The starting design is an antibody Fv, made of a VH and a VL chain, that sits against a largely helical face of the DNA/RNA-binding protein Alba from the TACK group of archaea. A structure prediction model produced every structure and binding outcome here, so nothing has been measured.

Target: MSKANKKTEEENVAEQKEAAPSAPQKKSEPNVIYIGKKGVMAYVLSAVLQLSQSPFVVLKSRGRAISKAVDVSQVLINRFGDGKYFVKEVNLGTETLQAPDGTSRNVSTIDIVVSKKA

Starting design: VH: QVQLVQSGPEVKKPGTSMKISCKASGFPFSLYLVQWVRQARGQRLEWIGWIIPRVAKTNYAQKFQERVTITRDMSTSTAYMELSSLRSEDTAVYYCAAENLGPEDFYYWGQGTLVTVSS VL: DIQMTQSPSSLSASVGDRVTITCRASQSINSYLNWYQQKPGRAPKLLIYAASNLQSGVPSRFSGSGSGTDFTLTISSLQPEDFATYYCQQMLRTPLTFGQGTKLEIK

Residues are numbered sequentially along each chain, and binder residues are marked VH or VL. VH Leu33, Trp50 and Ile52 gather around target Phe80, while VH Leu101 rests on target Met41 and Leu45. VH Glu99 forms a salt bridge with target Arg79, and VL meets target Val75, Asn78 and Arg79. Each design mutates the template, meaning the best design so far.

Would VH Asn59 to Tyr, together with VL Leu96 to Tyr, likely compromise the binder's hold on the target?

Result: Yes, the predicted hold is far weaker. In the template, VH Asn59 in CDR-H2 grazes target Asp82, and VL Leu96 in CDR-L3 lies against target Arg79. The model cannot place the new design with confidence. Either ring might crowd the interface, but their effects cannot be separated.

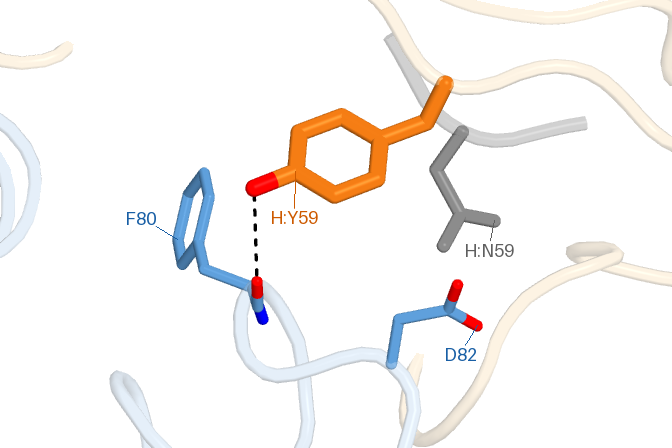
VH Asn59 to Tyr near target Phe80 and Asp82, with the old side chain in gray, the new one in orange and target residues in blue. The close-ups each come from a single predicted structure, whose polar contacts are dashed; only those that persist from model to model count as bonds in the text.

Does VL Tyr32 to Lys, with VL Arg93 to Gln, weaken the interaction?

Result: Yes, the predicted interaction weakens greatly. VL Tyr32 in CDR-L1 covers target Val75, and VL Arg93 in CDR-L3 hydrogen-bonds to target Asn78. No reliable pose emerges after the mutations. A charged lysine may be a poor substitute for a ring against valine, though neither mutation is tested alone.

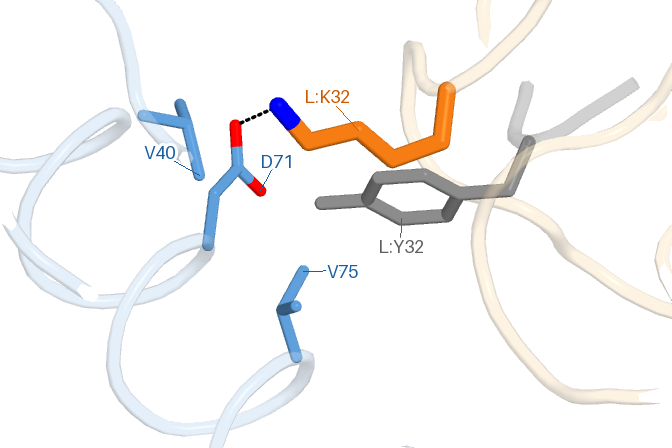
VL Tyr32 to Lys, with target Val40, Asp71 and Val75.

Would a design with VL Arg93 to Tyr and VL Leu96 to Tyr bind better or worse than the template?

Result: Far worse, according to the model. The original side chains touch target Asn78 and Arg79 respectively, and their replacements leave the pose uncertain. VL Tyr96 has now appeared in two poorly scoring designs, which casts suspicion on it without isolating its effect.

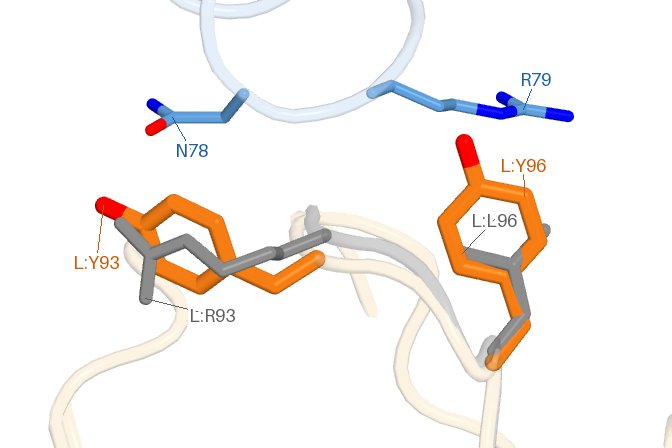
VL Arg93 to Tyr and VL Leu96 to Tyr, laid onto the earlier design's pose beside target Asn78 and Arg79.

In which direction, if any, does VH Ser30 to Arg move binding?

Result: Predicted binding stays about level. Serine and arginine alike only brush target Leu45 from CDR-H1, suggesting that this position lies at the rim, where a long side chain can reach into solvent. The template is unchanged.

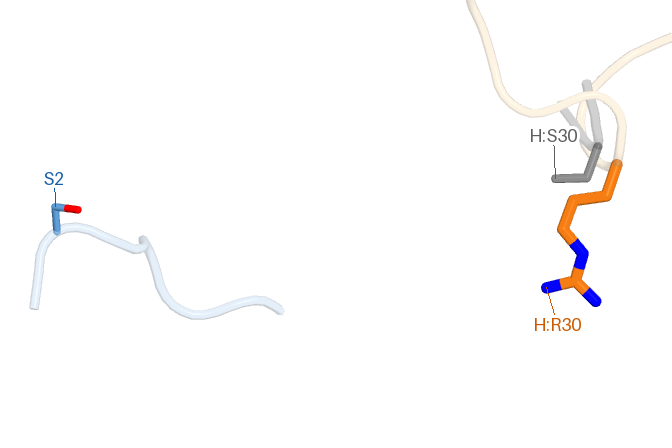
VH Ser30 to Arg, with target Ser2.

Is a design with VH Asn59 to Arg and VH Glu99 to Leu expected to keep, gain or lose binding?

Result: It is expected to lose a great deal. No trustworthy pose shows whether VH Arg59 reaches nearby target Asp82. Leucine cannot make the salt bridge from VH Glu99 in CDR-H3 to target Arg79, a plausible cause, although the other mutation may contribute.

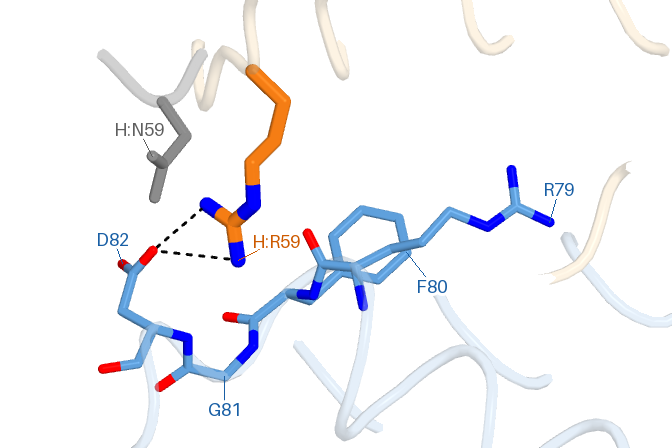
VH Asn59 to Arg, with target Arg79, Phe80, Gly81 and Asp82.

Would VH Lys57 to Tyr likely loosen the binder's hold?

Result: Yes, the modelled hold loosens severely. This CDR-H2 lysine only skims target Val48, Phe80 and Tyr85, yet tyrosine leaves the binder without a dependable placement. Such light contacts do not explain so large an effect.

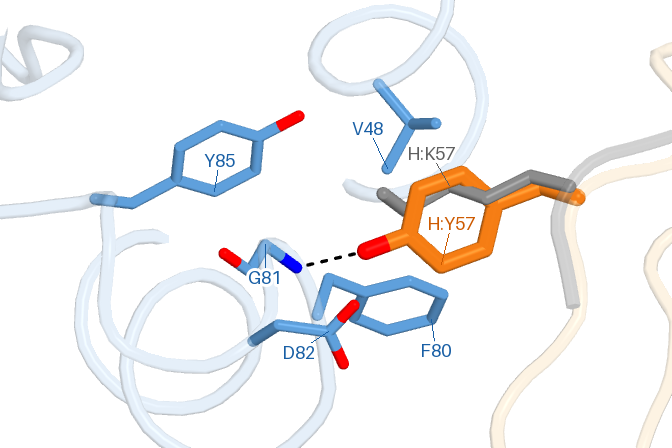
VH Lys57 to Tyr, with target Val48, Phe80, Gly81, Asp82 and Tyr85.

Does VL Leu96 to Lys weaken the interaction?

Result: Yes, it is predicted to weaken sharply, and the pose becomes unreliable. Leucine offers target Arg79 a neutral surface, whereas lysine brings a like charge. Taken with the tyrosine designs, this suggests that the position prefers a compact, nonpolar side chain.

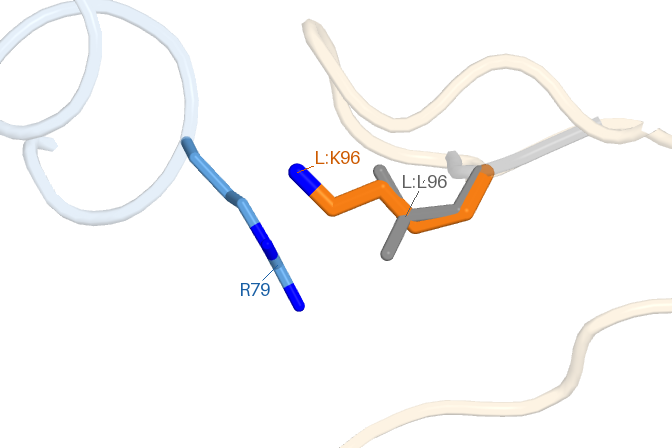
VL Leu96 to Lys, laid onto the earlier design's pose beside target Arg79.

Would VL Tyr32 to Phe bind better or worse than the template?

Result: Far better in the prediction, and it becomes the template. The ring keeps its contact with target Val75 and now also lies against target Asp71. The pose shifts: VH Trp50 hydrogen-bonds to the backbone of target Arg79, VL Leu92 meets target Gln74, and VL Thr94 forms a backbone hydrogen bond with target Asn78. VH Val55 leaves target Leu49. Removing the hydroxyl may let the ring settle more comfortably against the helix, with benefits across the interface.

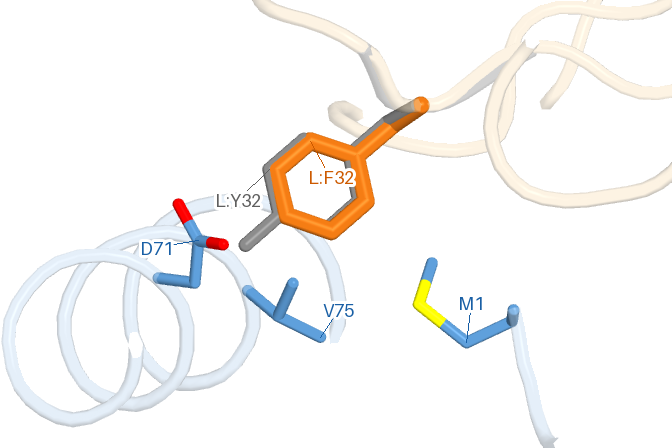
VL Tyr32 to Phe, with the old binder laid onto the new pose, near target Met1, Asp71 and Val75.

Which way, if at all, does VL Leu92 to Asn shift binding?

Result: Downward, as predicted binding deteriorates. This CDR-L3 leucine nestles against target Gln74 and Val75, and its backbone hydrogen-bonds to that of target Arg79. Asparagine gives up these contacts and only grazes target Asn78 and Arg79. The nonpolar side chain probably helps seat the loop.

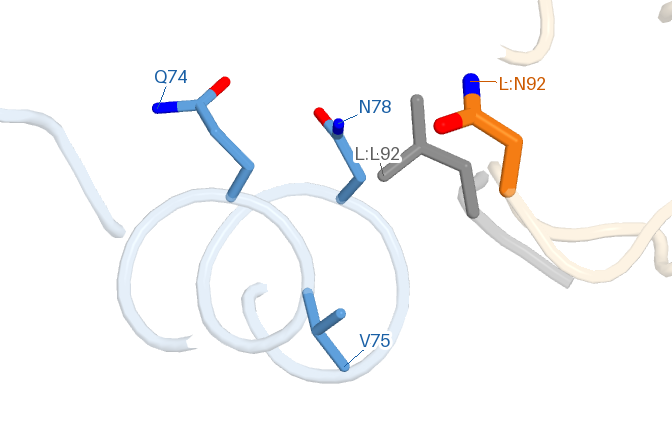
VL Leu92 to Asn, with target Gln74, Val75 and Asn78.

Should VH Glu99 to Gln keep, gain or lose binding?

Result: A large loss is predicted, with no convincing pose. Glutamine has nearly the shape of glutamate but lacks its charge. This single mutation, in line with the earlier leucine, points to the salt bridge with target Arg79 as an anchor.

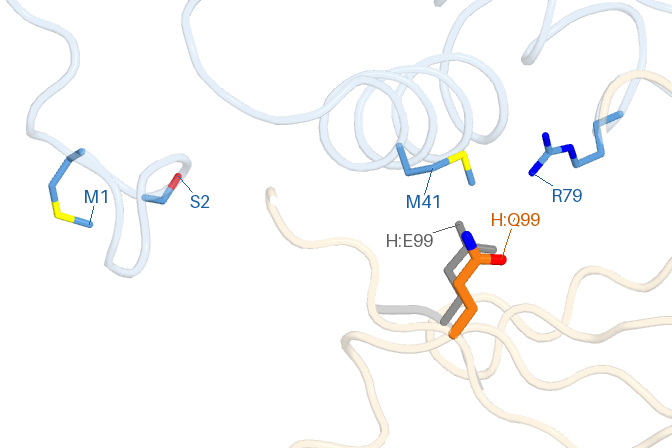
VH Glu99 to Gln, with target Met1, Ser2, Met41 and Arg79.

Would VH Leu101 to Met, together with VL Asn34 to Phe, likely compromise the hold?

Result: Unlikely; the predicted hold tightens, and both mutations enter the template. In CDR-H3, methionine keeps leucine's contacts with target Met41 and Leu45 and also reaches target Phe80, as might suit a longer, flexible chain. VL position 34 in CDR-L1 has no lasting target contact before or after, but an indirect contribution remains possible. The backbone bond from VL Thr94 to target Asn78 is lost.

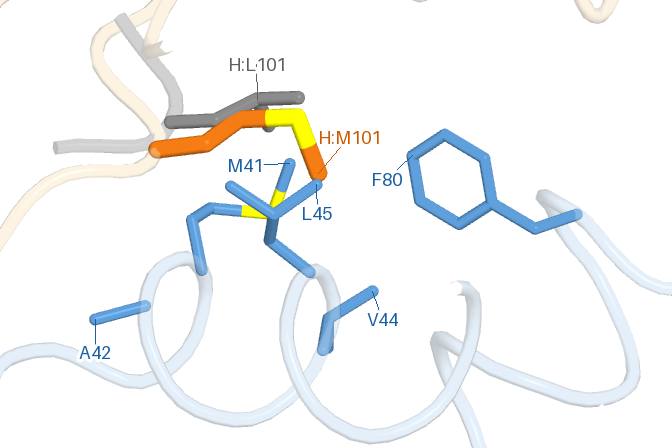
VH Leu101 to Met, with target Met41, Ala42, Val44, Leu45 and Phe80.

Does VL Leu54 to Gly, with VL Ser56 to Asn, weaken the interaction?

Result: No, the computed interaction is essentially unaffected. Neither CDR-L2 position engages the target consistently in either design, which probably explains the tolerance. The template stays as it is.

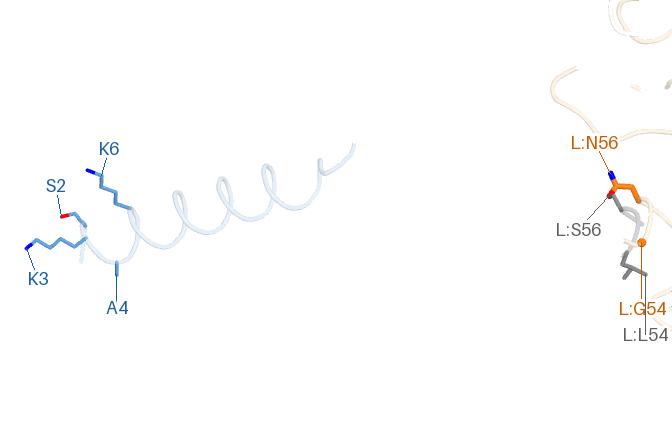
VL Ser56 to Asn and VL Leu54 to Gly, with target Ser2, Lys3, Ala4 and Lys6.

Would VH Asn100 to Ser, with VL Arg93 to Tyr, bind better or worse than the template?

Result: Better, the model predicts, and both mutations are carried forward. VH position 100 in CDR-H3 only brushes target Met41 either way. VL Tyr93 still lies against target Asn78 but drops arginine's hydrogen bond, so that bond seems dispensable. The contacts do not reveal which mutation helps. Tyrosine, which fared poorly alongside VL Tyr96, is tolerated in this setting.

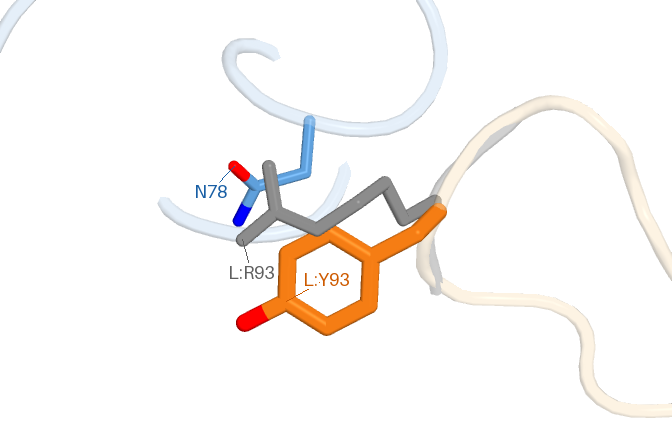
VL Arg93 to Tyr, with target Asn78.

In which direction, if any, does VL Met91 to Leu move binding?

Result: Predicted binding shows no clear change. In CDR-L3, leucine presses against target Arg79 where methionine only skims it, but the closer contact brings no evident benefit. The template keeps methionine.

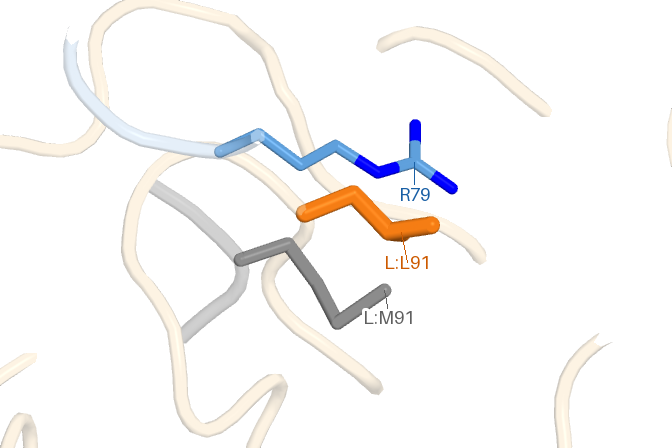
VL Met91 to Leu, with target Arg79.

The best design overall carries VH Asn100 to Ser, VH Leu101 to Met, VL Tyr32 to Phe, VL Asn34 to Phe and VL Arg93 to Tyr. It is predicted to bind far better than the starting design, with a confidently modelled interface.

Final design: VH: QVQLVQSGPEVKKPGTSMKISCKASGFPFSLYLVQWVRQARGQRLEWIGWIIPRVAKTNYAQKFQERVTITRDMSTSTAYMELSSLRSEDTAVYYCAAESMGPEDFYYWGQGTLVTVSS VL: DIQMTQSPSSLSASVGDRVTITCRASQSINSFLFWYQQKPGRAPKLLIYAASNLQSGVPSRFSGSGSGTDFTLTISSLQPEDFATYYCQQMLYTPLTFGQGTKLEIK

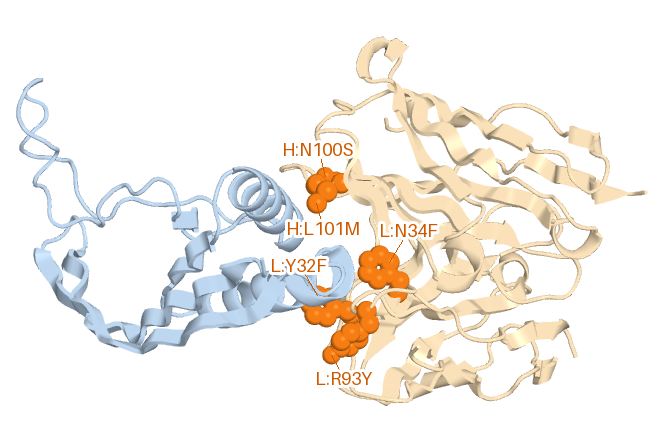
The whole final complex, with the target in pale blue, the binder in pale orange and side chains that differ from the start as orange spheres.

For this target, the predictions favor a negative charge at VH 99 to pair with target Arg79, with a compact, nonpolar VL Leu96 against the same arginine. They favor hydrophobic cover for target Val75 from VL Phe32 and VL Leu92. In the best model, VH Leu33, Trp50, Ile52 and Met101 surround target Phe80, and the methionine also reaches target Met41, Val44 and Leu45. VH Asn59 hydrogen-bonds to target Asp82, and VL Tyr93 rests on target Asn78.

The predictions argue against neutralizing VH Glu99 or placing lysine at VL 96, asparagine at VL 92 or tyrosine at VH 57. Tyrosine at VL 96, lysine at VL 32 and larger residues at VH 59 are also suspect, though seen only in paired mutations. The changes tried at VH 30, VL 54, VL 56 and VL 91 make little predicted difference.